Ranking side chain replacements in a minibinder against Mini-ribonuclease 3

The surface of Mini-ribonuclease 3 that this binder covers is mostly helical, with a few loop residues, and it mixes acidic, basic and nonpolar side chains. The binder is a 69-residue minibinder. Every structure and effect described here comes from computational prediction, and none has been confirmed by experiment.

Target sequence: MADYEQMNGIALAYIGDAIYEVYVRKHLLDKGMTKPNKLHKRATHYVSAKAQAALISQMEEQNLLTDEEKEYFRRGRNAKSYTSAKNTSVVTYRISTGFEALFGYLYLSGKKDRLDELSAWCIKTVEEGY

Starting binder sequence: MTFEEKMNRVMRFFNYLVERGLLDDLSEAEERTLEKAFIDAAGDDAERREAGVRELARILLRQYERAQQ

In silico complex, binder last:
Amino acid sequence: MADYEQMNGIALAYIGDAIYEVYVRKHLLDKGMTKPNKLHKRATHYVSAKAQAALISQMEEQNLLTDEEKEYFRRGRNAKSYTSAKNTSVVTYRISTGFEALFGYLYLSGKKDRLDELSAWCIKTVEEGY
Amino acid sequence: MTFEEKMNRVMRFFNYLVERGLLDDLSEAEERTLEKAFIDAAGDDAERREAGVRELARILLRQYERAQQ
């Protein structure tokens, strides 16, 4: 069993990225989207760094995250990352890494009901036009 | 300086402070302020982005100055 309390934010984000995408892809399949290239293209709308940053902004505005969830988000956001003078999206990638670390935490800590709830909220929010 | 150049400088400074543990002691209020500044800086609105970068820089500089005292 992975010790999520000792994991750095990059490791948490690594698994959280995959977990959130599973929820997104299952959602699209459940809606009847069956063509693989359209499925992949459509999934990007939900899982992109820009989408994830917008979702975090909405979570903050609605005060949706617990203090513990915010701590794991910050662990991903604060993780050492590449920065570039040419990269206007560096802050977006940091927020996206925080989003993914949050989902990694929810998965590894066994908070299945919360993971289901927050994933559904994210998907609905993207579809409503964040 | 362009917005991109300002952001990259601010984020390099952020990395510097994180590596030295200088952001470990933020109060809850300071953490909320930092989180909002990050979110504002990542947004699509030009005025909000500029304000976010300014607020990031302000927070980081204050933490750096605290460490020098």

Each trial makes one replacement in the parent sequence, meaning the best design up to that point.

The first trial evaluates Lys36Arg, in helix 2 of the binder, and the result is predicted to bind more tightly than the parent sequence. The starting design has no reliable placement on the target, so there are no lysine contacts to compare. Arg36 forms a salt bridge with target Glu60, and its longer reach and broad guanidinium group may make that carboxylate easier to engage. Arg36 is carried forward.

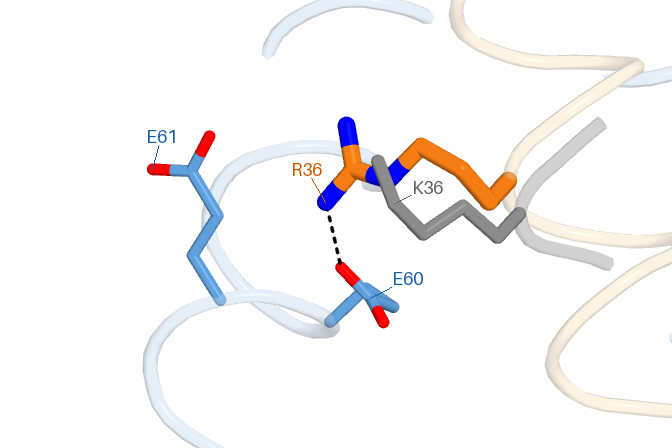
Lys36Arg with target Glu60 and Glu61, showing the old side chain in gray, the new one in orange and target residues in blue. Dashes in these pictures mark polar contacts in a single prediction; a bond that most other predictions lack is treated as absent in the text.

Once Phe14Leu is made in helix 1, the predicted interaction is severely undermined. Phe14 rests against target Asn78 and Arg94, whereas the leucine variant has no dependable binding orientation. Leucine is still hydrophobic, so the loss suggests that the size or flat face of the ring matters, as it often does beside amide and guanidinium groups. Phe14 stays.

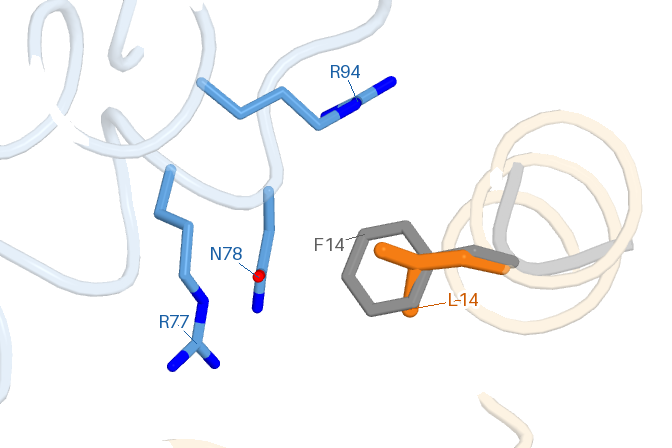
Phe14Leu overlaid on the parent's pose, with target Arg77, Asn78 and Arg94.

Relative to the parent sequence, Asn15Tyr in helix 1 seems to strongly disfavor complex formation in the model. Asn15 makes a hydrogen bond to target Arg94, and with tyrosine the binder's position becomes uncertain. Tyrosine can also form hydrogen bonds, but its hydroxyl lies much farther from the backbone and probably cannot stand in for the short amide. Asn15 is kept.

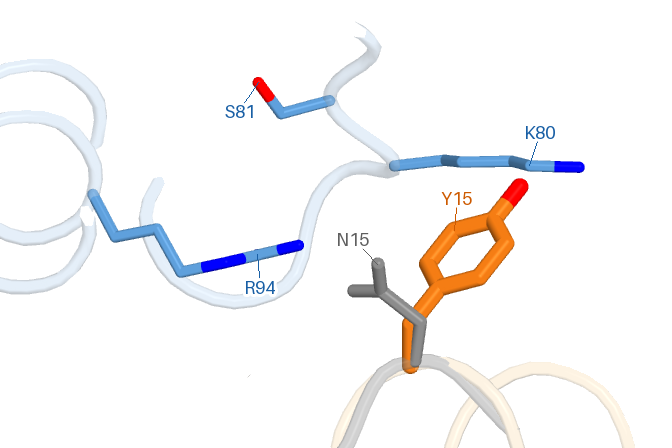
Asn15Tyr overlaid on the parent's pose, with target Lys80, Ser81 and Arg94.

If Glu35Gln is introduced in helix 2, the computed verdict for binding is a large impairment. Glu35 only grazes target Glu60, Phe73 and Arg77, yet the glutamine variant cannot be placed reliably. The replacement removes a charge while keeping much the same shape, and such light contacts do not explain the size of the loss. The parent sequence is unchanged.

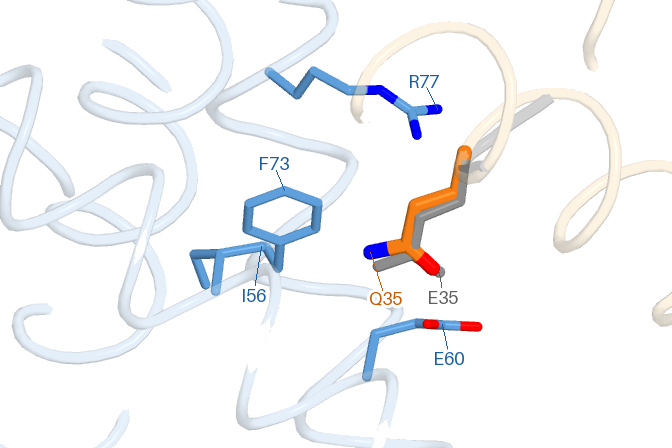
Glu35Gln overlaid on the parent's pose, with target Ile56, Glu60, Phe73 and Arg77.

Modeling suggests that, upon Phe14Gln, the binder loses much of its affinity for the target. The ring that lies against target Asn78 and Arg94 is gone, and no well-defined complex emerges. Glutamine could in principle hydrogen bond to either residue, but it fails as leucine does, which supports the inference that this helix 1 site prefers a broad aromatic surface. Phe14 again stays.

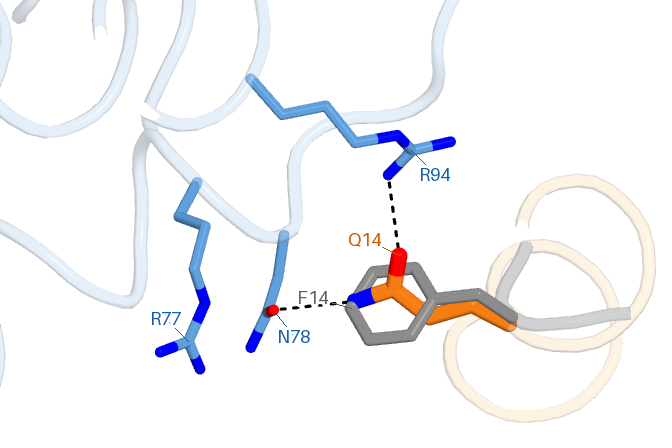
Phe14Gln with target Arg77, Asn78 and Arg94.

Next under evaluation is Met11Leu in helix 1, and the result is predicted to be a far looser binder than the parent sequence. Met11 lies against target Val90 and Val91, while the variant has no settled position. The flexible, unbranched methionine may fit over these valines in a way that the shorter, branched leucine cannot. Met11 is retained.

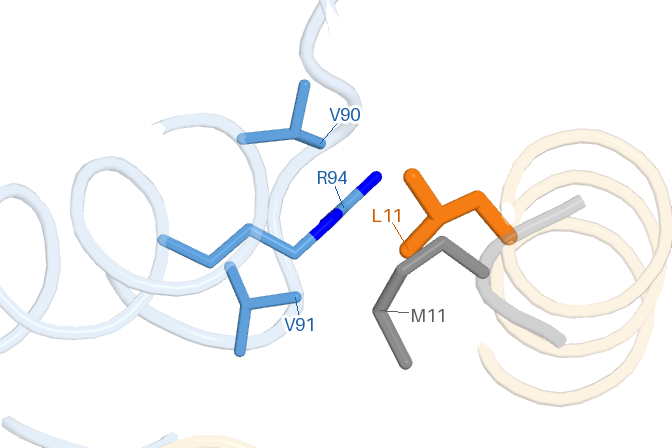
Met11Leu with target Val90, Val91 and Arg94.

Once Ala37Val is made in helix 2, the modeled interaction is greatly weakened. Ala37 has no consistent contact with the target, so contacts do not explain why valine leaves the complex poorly defined. The cause may lie within the binder, since valine is bulkier and less suited to a helix than alanine. The replacement is dropped.

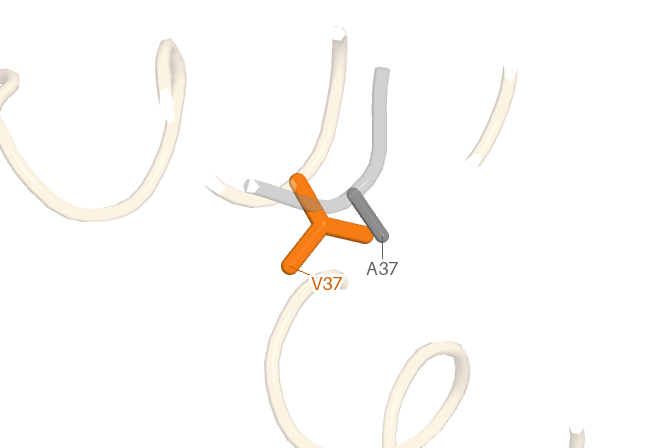
Ala37Val overlaid on the parent's pose, with no target residue near enough to draw.

Compared with the parent sequence, Asn8Tyr in helix 1 is predicted to make complex formation much less favorable. Asn8 just brushes target Val90, and the tyrosine variant finds no convincing fit. A light contact need not mean spare room, and the large ring may crowd this edge of the interface. Asn8 remains.

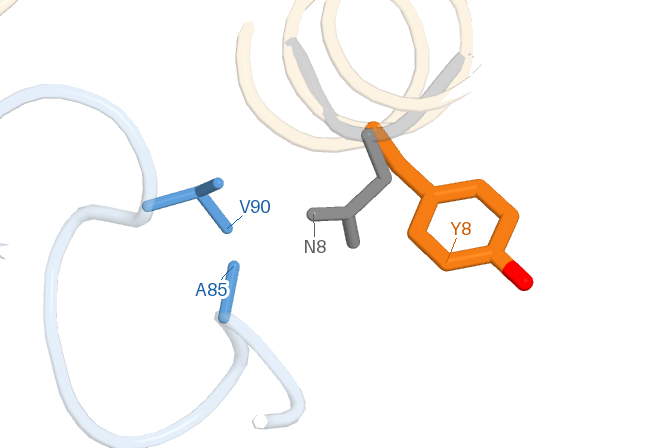
Asn8Tyr overlaid on the parent's pose, with target Ala85 and Val90.

If Glu31Trp is introduced in helix 2, binding is expected to be badly impaired. Glu31 lies along target Arg74 and forms salt bridges with it and with Arg77, whereas tryptophan leaves the binder without a credible placement. An indole can stack on arginine, but it offers no negative charge, which is probably what this basic patch needs. Glu31 is kept.

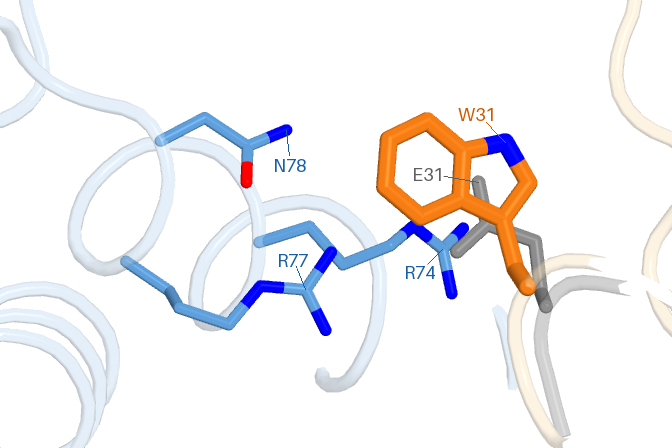
Glu31Trp overlaid on the parent's pose, with target Arg74, Arg77 and Asn78.

With Phe38Gly in helix 2, modeling suggests a large loss of affinity. Phe38 nestles among target Arg77, Val91, Arg94 and Ile95, and without it the arrangement of the two proteins is uncertain. Glycine removes the whole side chain and also tends to destabilize helices, so both effects may contribute. Phe38 stays.

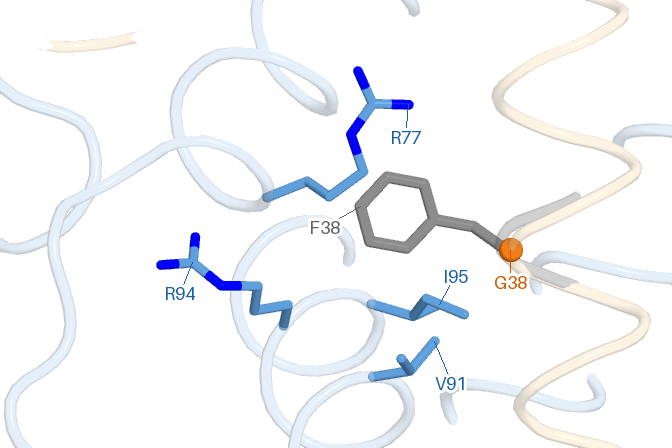
Phe38Gly overlaid on the parent's pose, with target Arg77, Val91, Arg94 and Ile95.

The next trial evaluates Glu35Leu, and the result is predicted to be a far tighter binder than the parent sequence. Where glutamate only skims target Glu60, Phe73 and Arg77, leucine sits snugly against Glu60 and Phe73. Removing a negative charge near Glu60 is unlikely to be the whole reason, because glutamine does that too and fares poorly. The likelier benefit is nonpolar packing against the target's aromatic ring. Leu35 joins Arg36 in the parent sequence.

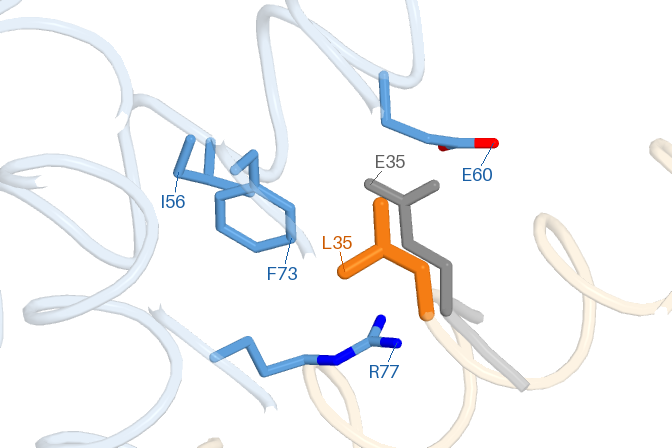
Glu35Leu with target Ile56, Glu60, Phe73 and Arg77.

Once Met7Phe is made in helix 1, the computed interaction is sharply undermined. Met7 leans on target Val91, but the phenylalanine variant has no trustworthy binding geometry. Both side chains are hydrophobic, so the trouble is plausibly shape, with a rigid ring unable to bend out of the way as methionine can. The replacement is not kept.

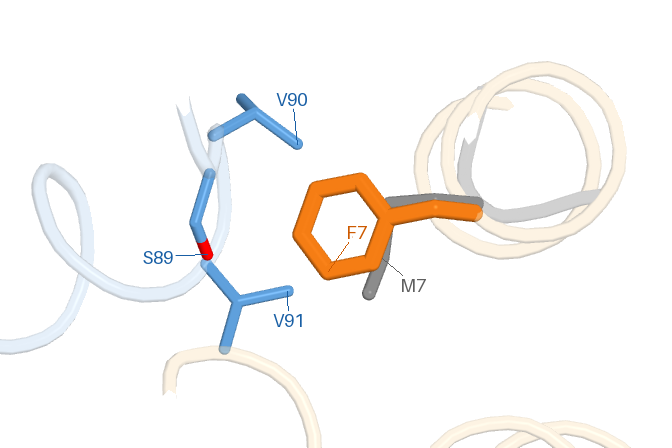
Met7Phe overlaid on the parent's pose, with target Ser89, Val90 and Val91.

Relative to the parent sequence, Arg32Gln in helix 2 seems to heavily disfavor the modeled complex. Arg32 makes only slight contact with target Glu60, yet with glutamine the binder's location is unresolved. Attraction between opposite charges does not require close packing and may be what is lost, though the contact alone hardly accounts for so large an effect. Arg32 is retained.

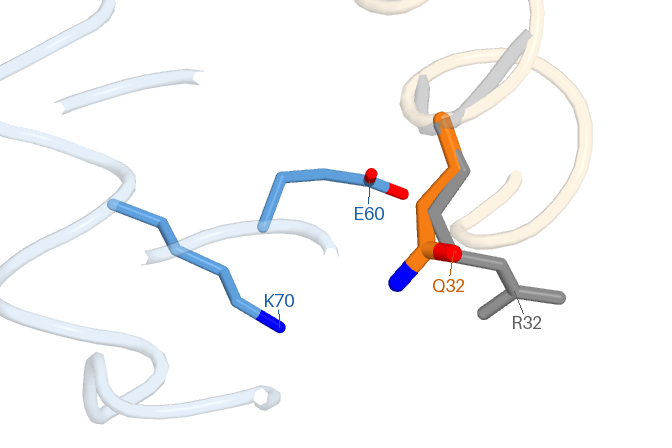
Arg32Gln overlaid on the parent's pose, with target Glu60 and Lys70.

If Ile39Leu is introduced in helix 2, the predicted verdict for binding is essentially no change. Ile39 contacts target Ser57. Leucine keeps that contact and also reaches target Ile95, while binder Arg36 picks up a salt bridge with target Glu61. The added contacts bring no clear advantage, which suggests that either isomer fills the space adequately. The parent sequence keeps Ile39.

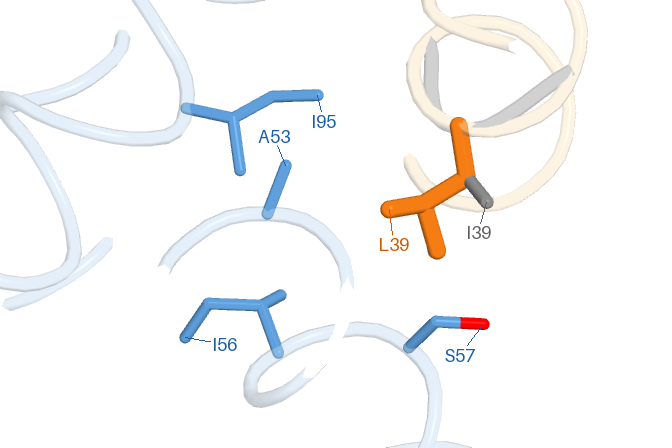
Ile39Leu with target Ala53, Ile56, Ser57 and Ile95.

Modeling suggests that, upon Met7Ala, the binder gains affinity for the target. Methionine's packing against target Val91 gives way to a light touch on Val90 and Val91, and binder Met11, one turn along helix 1, now also lies against target Arg94. Taken with the phenylalanine result, this suggests that a small residue here lets its neighbors settle more closely onto the target. Ala7 is carried forward.

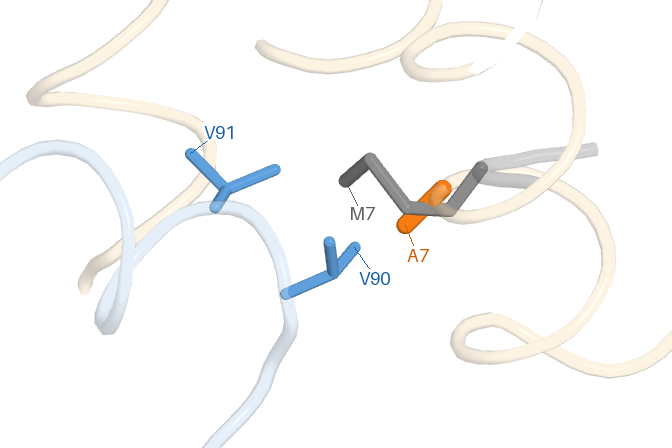
Met7Ala with target Val90 and Val91.

With Leu35Gln under evaluation, the result is predicted to be a looser binder than the parent sequence. Leucine contacts target Glu60 and Phe73, while glutamine keeps Phe73 and adds a hydrogen bond to target Arg77. Elsewhere, binder Val18 loses its contact with target Asn78, and salt bridges disappear between binder Glu31 and target Arg74 and between binder Arg36 and target Glu60. The hydrogen bond apparently does not make up for a poorer fit across the interface. Leu35 stays.

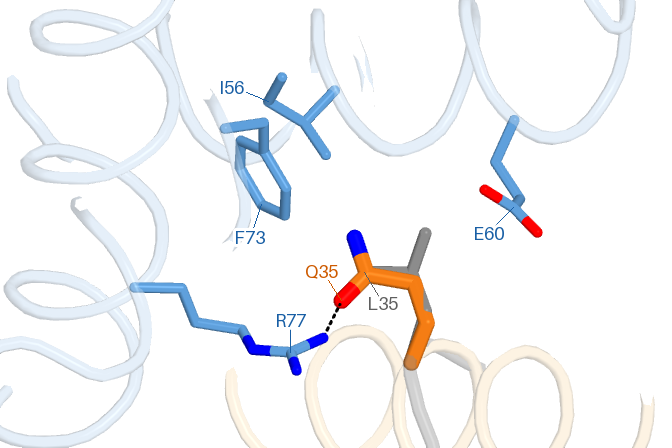
Leu35Gln with target Ile56, Glu60, Phe73 and Arg77.

The best design of the series carries Met7Ala, Glu35Leu and Lys36Arg. It ranks far above the starting design, and its interface is predicted with confidence.

Final binder sequence: MTFEEKANRVMRFFNYLVERGLLDDLSEAEERTLLRAFIDAAGDDAERREAGVRELARILLRQYERAQQ

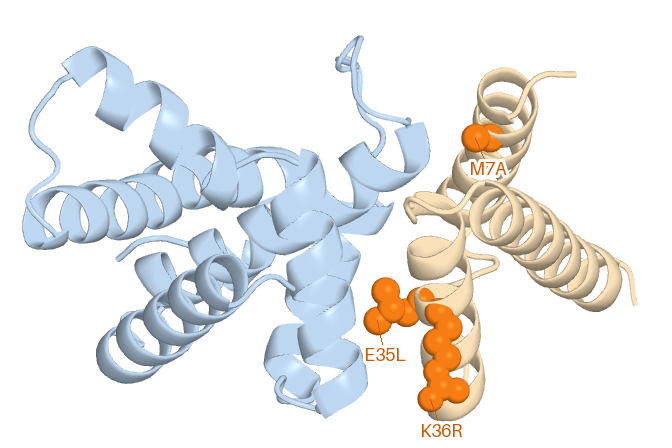
The whole final complex, with the target in pale blue, the binder in pale orange and the side chains of binder Ala7, Leu35 and Arg36 as orange spheres.

Against this target, the predictions favor a nonpolar center presented by two binder helices. On helix 1, that means a flexible methionine at position 11 over target Val90, Val91 and Arg94, and an aromatic ring at 14 against target Asn78 and Arg94. On helix 2, it means leucine at 35 against target Glu60 and Phe73, phenylalanine at 38 among target Arg77, Val91, Arg94 and Ile95, and either isoleucine or leucine at 39 beside target Ser57.

Around that center, they favor matched polar partners: asparagine at binder position 15 for target Arg94, an acid at 31 for target Arg74 and Arg77, and arginines at 32 and 36, both of which form salt bridges with target Glu60 in the final model. Binder Glu19 and Asp44 also pair with target Lys80 and Lys50 respectively, though no trial tests them.

The predictions also favor compact side chains at binder positions 7, 8 and 37. They argue against large rings at 7, 8, 15 and 31, leucine at 11, valine at 37, glutamate or glutamine at 35, neutralizing 32, and giving up the rings at 14 and 38.